# A nanobody against the Pseudomonas mannitol operon repressor

The nanobody covers a surface of the Pseudomonas mannitol operon repressor formed by the N-terminal tail, the first helix, and a later loop and helix. Structures are modelled, and every effect on binding comes from computed scoring of the interface rather than from experiment.

Target sequence, possibly a single domain: MIFGEDRRKITKFVDEFRSESDRGCAVLVLCVLEDLLIETVKHRLPVCSNEELRSIAPFGRLSATVSNAFLIGAISRRERDELSRLIKIRNKFAHKALEGLSFSHPDIVDMCKKLELADVFDEFKSDVPRIRFNISALIVYSSLHTSLGALDKLGELVARKHVLQSYSDFEEQ

Starting nanobody: EVQLVESGGGLVQAGGSLRLSCVASGIDVDLSYLAWYRQPPGNERDWVATIYDDDTNYADSVKGRFTVSRDNAKNTLYLQMNSLEPEDTATYYCWDFFDQIWGQGTLVTVSS

Modelled complex:
């Protein structure tokens, strides 16, 4: 199954964002993606405290979390690049000096044209900027969620237990 | 569970029309990304048309002849097929993107 996840979560995601303003959609979609991304990063780390997690997934710095997720191998380069494009679009909407922004704004139209994952399935190709944004976000969401399912089956990473202190430590590794 | 049941297939003369139906249960059609596919005899399934967020998209081979729509009150997806040609002969399936679920299909035969 391409999405491999609870249908109710996806349906709720679609339902909650269908009636949102263009700005509300962009902001809330990235909030959902951020939560899933942080969980994805956690599965690529040894068991760690929340403070240690924040050093690699800091609050309010989604771009940093995306970069770190790529560097630790938690997401692919294509996922990293598309998340960066989605963040730029969300940031354009979040700028308060530009009240009344919509997906019809020329800059946002141009940014949505650059979304690459919006074109992965011929079935869902569209020239409508909001639809391109939503499809791209859904594909990233599904890709991250599928990755989490695979990671659960592989088990948790384990931090190295000690500093080398004797010759026997060499032989045990 | 999600279930999709197609109907409305049959034998039709070239140039004729048919309307296929896909009745859904276990999902809301208006909250789903749904598509029609067709499988010609001895060939792979080909995408036909998609409906999502009140937008539609069509394969080049059916543009202008086929129309996808839905009726939320009946929880039903439709495919209106006009100007049918023998190459439209296939088993037609509806498909749900999120669950990756297929219907059982309905056979359309277009005779010369």

Numbering runs sequentially along each chain, without an antibody numbering scheme. Each design makes one substitution in the nanobody and is compared with the parent, the best design up to that point.

## Around the three CDR loops

What does Ser32Thr do in CDR1?

Prediction: It underperforms in silico. Ser32 hydrogen-bonds to the target's Arg7, whereas the threonine design has no reliable placement. The hydroxyl is retained, so the added methyl may be awkward in this parent.

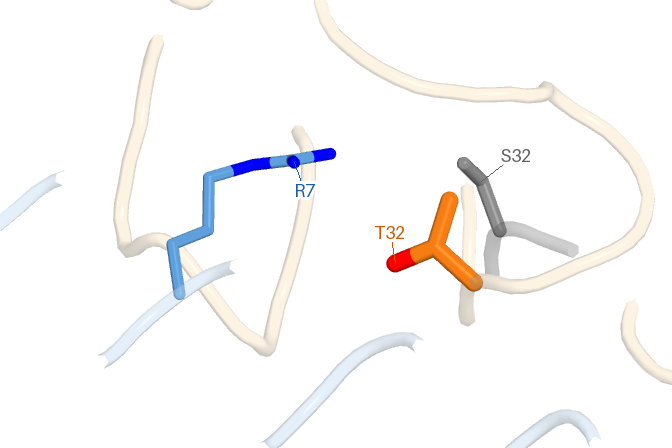
Ser32Thr beside target Arg7, with the old side chain gray, the new one orange and target residues blue. Each close-up shows one of several predicted models, with close polar atoms joined by dashes; the description keeps to bonds found in a majority of the models.

How does Phe97Leu in CDR3 fare?

Prediction: It comes out behind. Phe97 nestles against the target's Phe3, Phe121 and Phe124, and with leucine the binding mode is uncertain. Leucine is hydrophobic too, but probably fills this aromatic cluster less well.

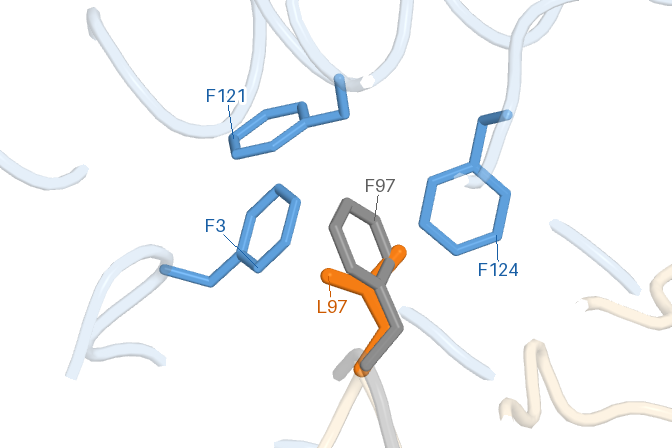
Phe97Leu, overlaid on the parent's pose, with target Phe3, Phe121 and Phe124.

What follows from Asp53Leu in CDR2?

Prediction: The design is inferior by the score. Asp53 forms a salt bridge with target Arg18, and no dependable pose emerges with leucine. Leaving a hydrocarbon beside that positive charge is a plausible cause.

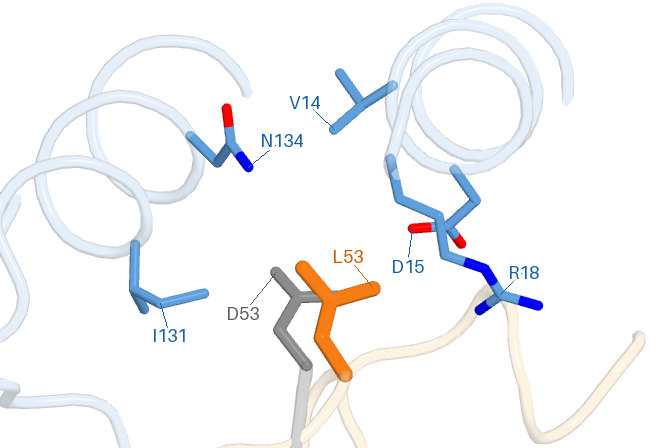
Asp53Leu with nearby target residues, including Asp15, Arg18 and Ile131.

## CDR3 and the target's first helix

How does the interface respond to Asp99Phe?

Prediction: The substitution is harmful by the score. Asp99 lies against target Arg7 and pairs with its charge. A ring can stack on arginine but cannot form a salt bridge, which may be why this design finds no settled position.

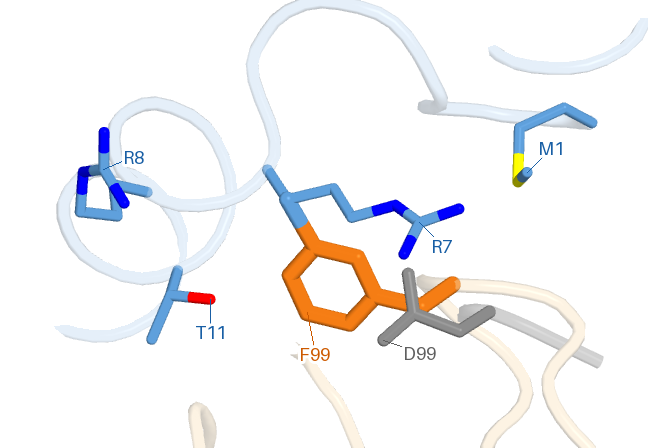
Asp99Phe near target Met1, Arg7, Arg8 and Thr11.

What is the effect of Phe98Arg?

Prediction: It is expected to destabilize the complex. Phe98 touches the target's Arg7, Ile10, Val14 and Leu138, while the arginine design cannot be placed reliably. A positive charge probably fits poorly in a largely nonpolar pocket bordered by another arginine.

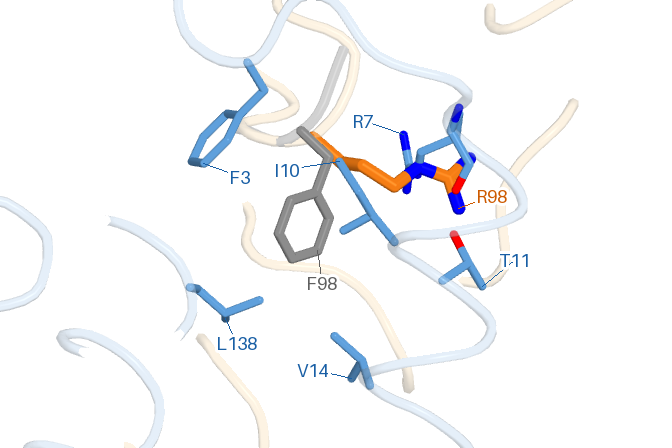
Phe98Arg, superimposed on the parent's pose, among target Arg7, Ile10, Val14 and Leu138.

Where does Asp99Arg stand against the parent?

Prediction: It falls behind, with an uncertain pose. The acid that pairs with target Arg7 gives way to a like charge. Taken with the phenylalanine result, this suggests that negative charge is useful here.

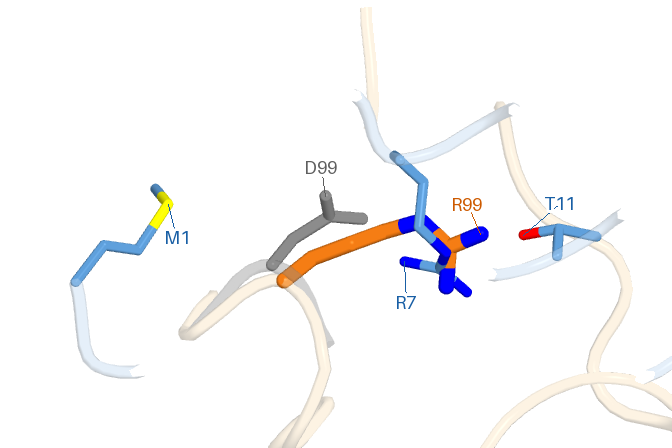
Asp99Arg, laid over the parent's pose, near target Met1, Arg7 and Thr11.

## CDR2 and the neighbouring loops

What happens with Asp55Asn in CDR2?

Prediction: It outperforms the parent by a wide margin in silico and becomes the new parent. Asp55 hydrogen-bonds to target Ser126 and rests on Ile131; asparagine keeps only the Ile131 contact. A neutral amide may sit more comfortably than a charge against that hydrophobic side chain.

Elsewhere, binder Tyr33 gains target Val14, binder Tyr52 gains Ile135, and binder Asn57 bonds to the backbone of Glu123. Binder Tyr52 loses its bond to the target's Lys125 backbone, while binder Phe97 and Asp99 stop packing against Phe3 and Arg7, respectively.

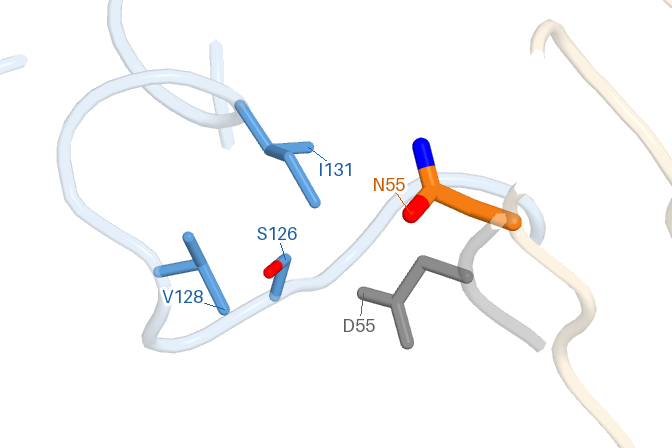
Asp55Asn beside target Ser126, Val128 and Ile131.

What does Ser32Thr do in the parent carrying Asn55?

Prediction: It is harmless by the score, but no better, so serine stays. The hydrogen bond to target Arg7 disappears, and threonine finds no lasting partner. Binder Trp47 and Asn57 gain contacts with target Asp122, while binder Asp30 loses a salt bridge to Arg18. Since the same substitution underperforms in the starting design, its cost appears to depend on the rest of the interface.

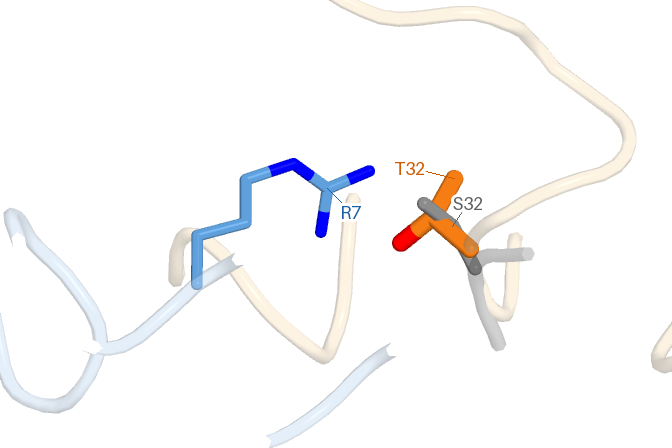
Ser32Thr in the Asn55 background, with target Arg7.

How does Thr50Trp in CDR2 compare?

Prediction: It comes out far behind. Thr50 hydrogen-bonds to the backbone of target Glu123 and fits against Glu123 and Phe124. The tryptophan design has no trustworthy pose, perhaps because its ring is too bulky.

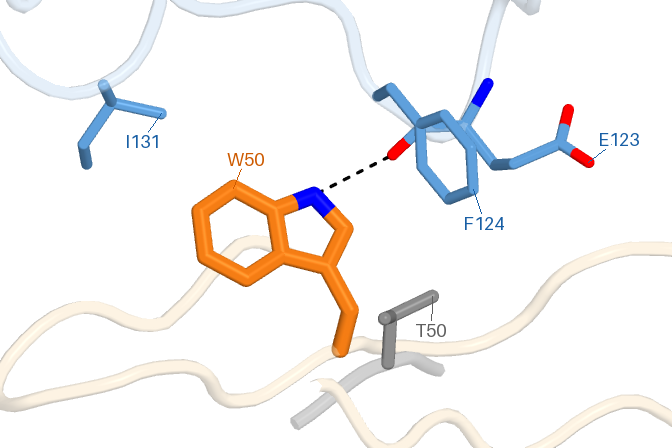
Thr50Trp near target Glu123, Phe124 and Ile131.

And Thr50Asn, at the same position?

Prediction: It is expected to destabilize the complex greatly, and its placement is again unresolved. Asparagine can hydrogen-bond, so polarity alone seems insufficient. Both results suggest that the target's Glu123 and Phe124 suit threonine's compact pairing of hydroxyl and methyl.

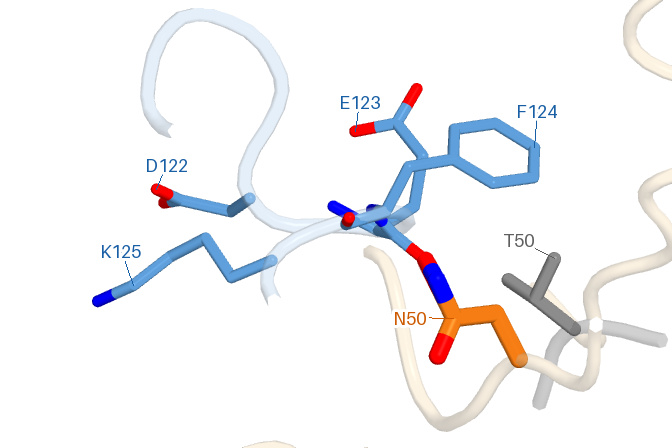
Thr50Asn beside the target loop from Asp122 to Lys125.

What does Asp96Glu change in CDR3?

Prediction: The design is far inferior by the score. Both acids form a salt bridge with target Arg7, but binder Asp99 loses its hydrogen bond to the backbone of target Gly4. The longer side chain may nudge CDR3 out of place, though the contacts hardly explain so large a drop.

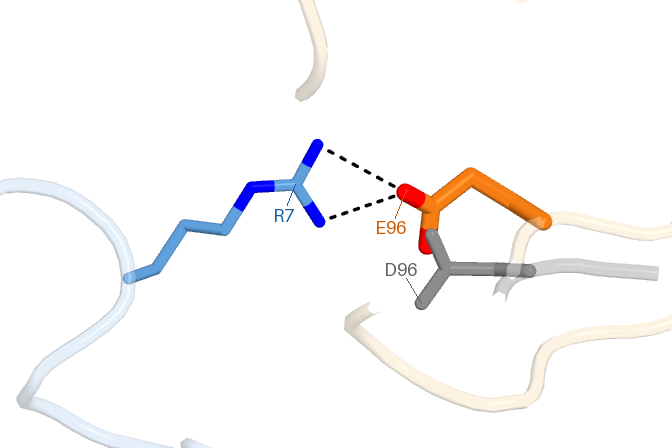
Asp96Glu next to target Arg7.

What comes of Asn55Ser in CDR2?

Prediction: It underperforms in silico. Asn55 leans on target Ile131, which serine only grazes, and binder Phe97 loses contact with target Phe121. Together, aspartate, asparagine and serine suggest that this site favors a neutral side chain long enough to reach Ile131.

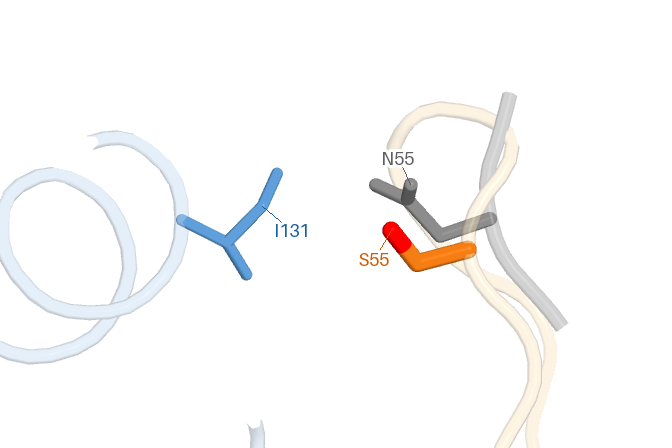
Asn55Ser beside target Ile131.

## CDR1 and the flank of CDR3

How does Leu31Thr in CDR1 fare?

Prediction: It comes out ahead and is carried forward as the parent. Leu31 contacts target Thr11 and Asp15, whereas threonine touches only Thr11. Binder Asp54 gains a salt bridge to target Arg18, and binder Phe98 gains contact with Thr11 and a backbone hydrogen bond to Phe3. Binder Tyr33 loses target Ile135. A smaller, more polar residue may suit this polar stretch of helix and let the loops settle closer.

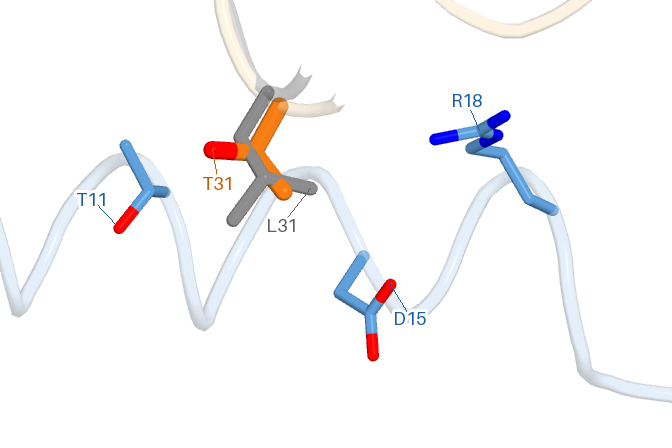
Leu31Thr near target Thr11, Asp15 and Arg18.

What about the adjacent Asp30Asn?

Prediction: It is level with the parent by the score and is not retained. Binder residue 30 keeps its backbone hydrogen bond to target Arg18 but loses the salt bridge, and the backbone bond between binder Phe98 and target Phe3 also goes. Neither seems essential, perhaps partly because binder Asp54 still pairs with Arg18.

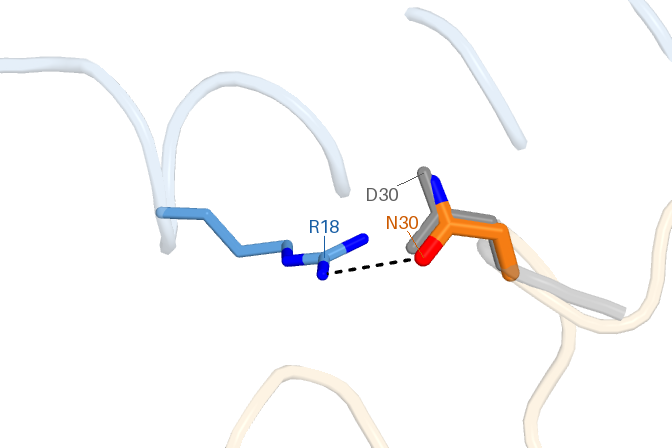
Asp30Asn beside target Arg18.

What does Gln100Met do in CDR3?

Prediction: It is very harmful by the score. In this parent Gln100 rests against target Ile2, and the methionine design has no reliable pose. A hydrophobic replacement might seem suited to isoleucine, so that contact does not explain the result.

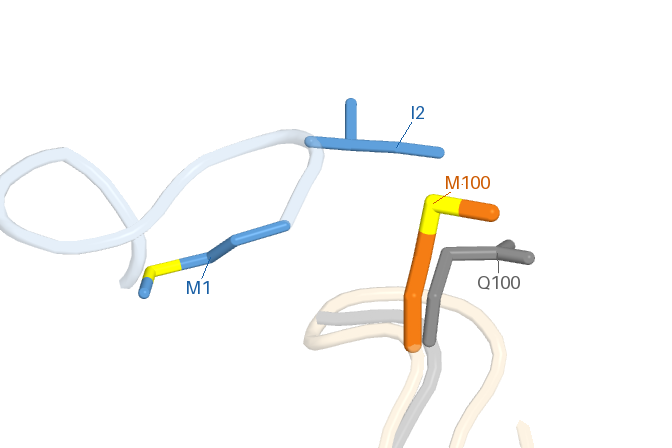
Gln100Met, overlaid on the parent's pose, near target Met1 and Ile2.

How does Tyr33Ile in CDR1 compare?

Prediction: It underperforms severely in silico. Tyr33 spans the target's Val14, Phe124 and Leu138, while the isoleucine design cannot be positioned with confidence. A shorter, branched side chain probably cannot bridge that hydrophobic patch.

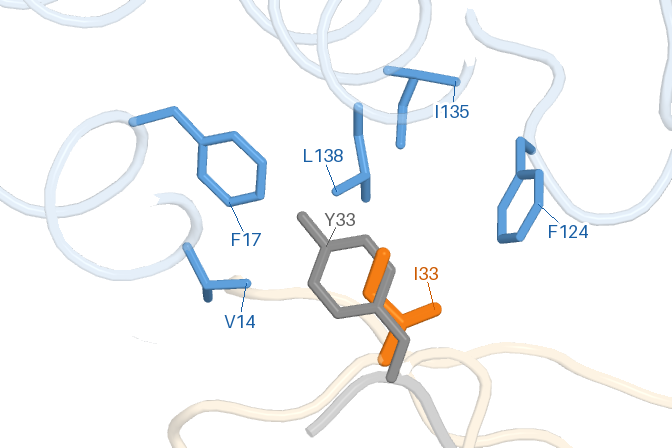
Tyr33Ile among target Val14, Phe17, Phe124, Ile135 and Leu138.

What is the effect of Gln100Val in CDR3?

Prediction: The design lands far behind the parent. Glutamine's contact with target Ile2 gives way to an uncertain pose. As with methionine, the polar amide is lost; it may help shape CDR3 or keep this edge solvated, but the contacts do not settle the matter.

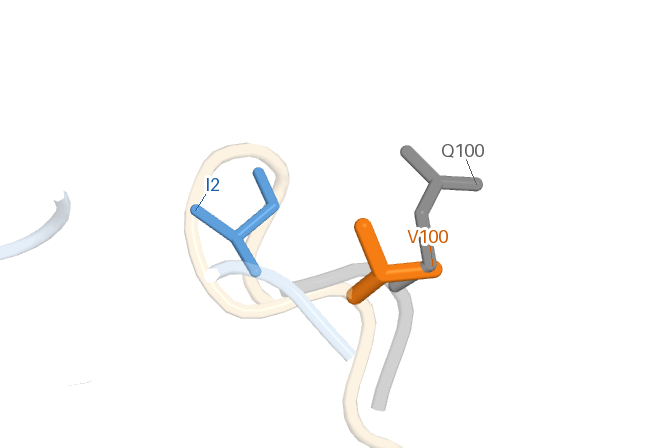
Gln100Val beside target Ile2.

## The whole interface

The best design combines Asp55Asn and Leu31Thr. It far outperforms the starting nanobody in silico, and its interface is modelled with confidence.

Final nanobody: EVQLVESGGGLVQAGGSLRLSCVASGIDVDTSYLAWYRQPPGNERDWVATIYDDNTNYADSVKGRFTVSRDNAKNTLYLQMNSLEPEDTATYYCWDFFDQIWGQGTLVTVSS

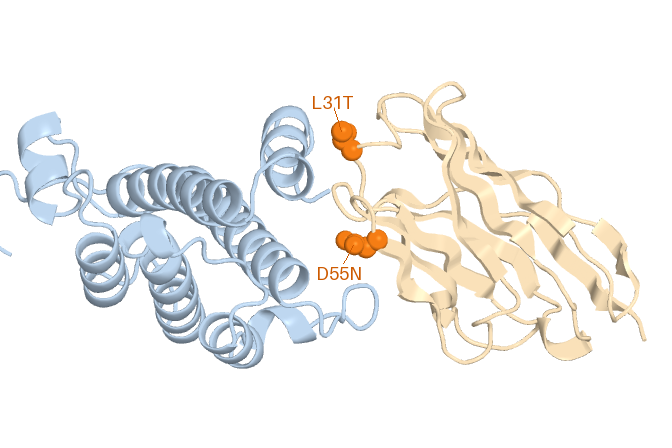
The final complex, with the target pale blue, the binder pale orange and the changed side chains as orange spheres.

The predictions favor aromatic side chains at binder positions 33, 97 and 98, covering the hydrophobic patch around the target's Phe3, Val14, Phe121, Phe124 and Leu138. Beside it, target Arg7 is best met by aspartates at binder positions 96 and 99. Acids also suit the surroundings of target Arg18, with Asp53 preferred to leucine, although the charge on binder Asp30 appears dispensable.

Around the rim, the predictions favor particular polar residues on the binder: Thr50 against target Glu123 and Phe124, Asn55 against Ile131, Thr31 against Thr11 and Gln100 against Ile2. Serine at binder position 32 matches or beats threonine, depending on the parent.

They disfavor trading the binder's aromatic rings for aliphatic or charged groups, placing positive charge near target Arg7, lengthening binder Asp96, reshaping Thr50, shortening or charging Asn55, and making position 100 hydrophobic.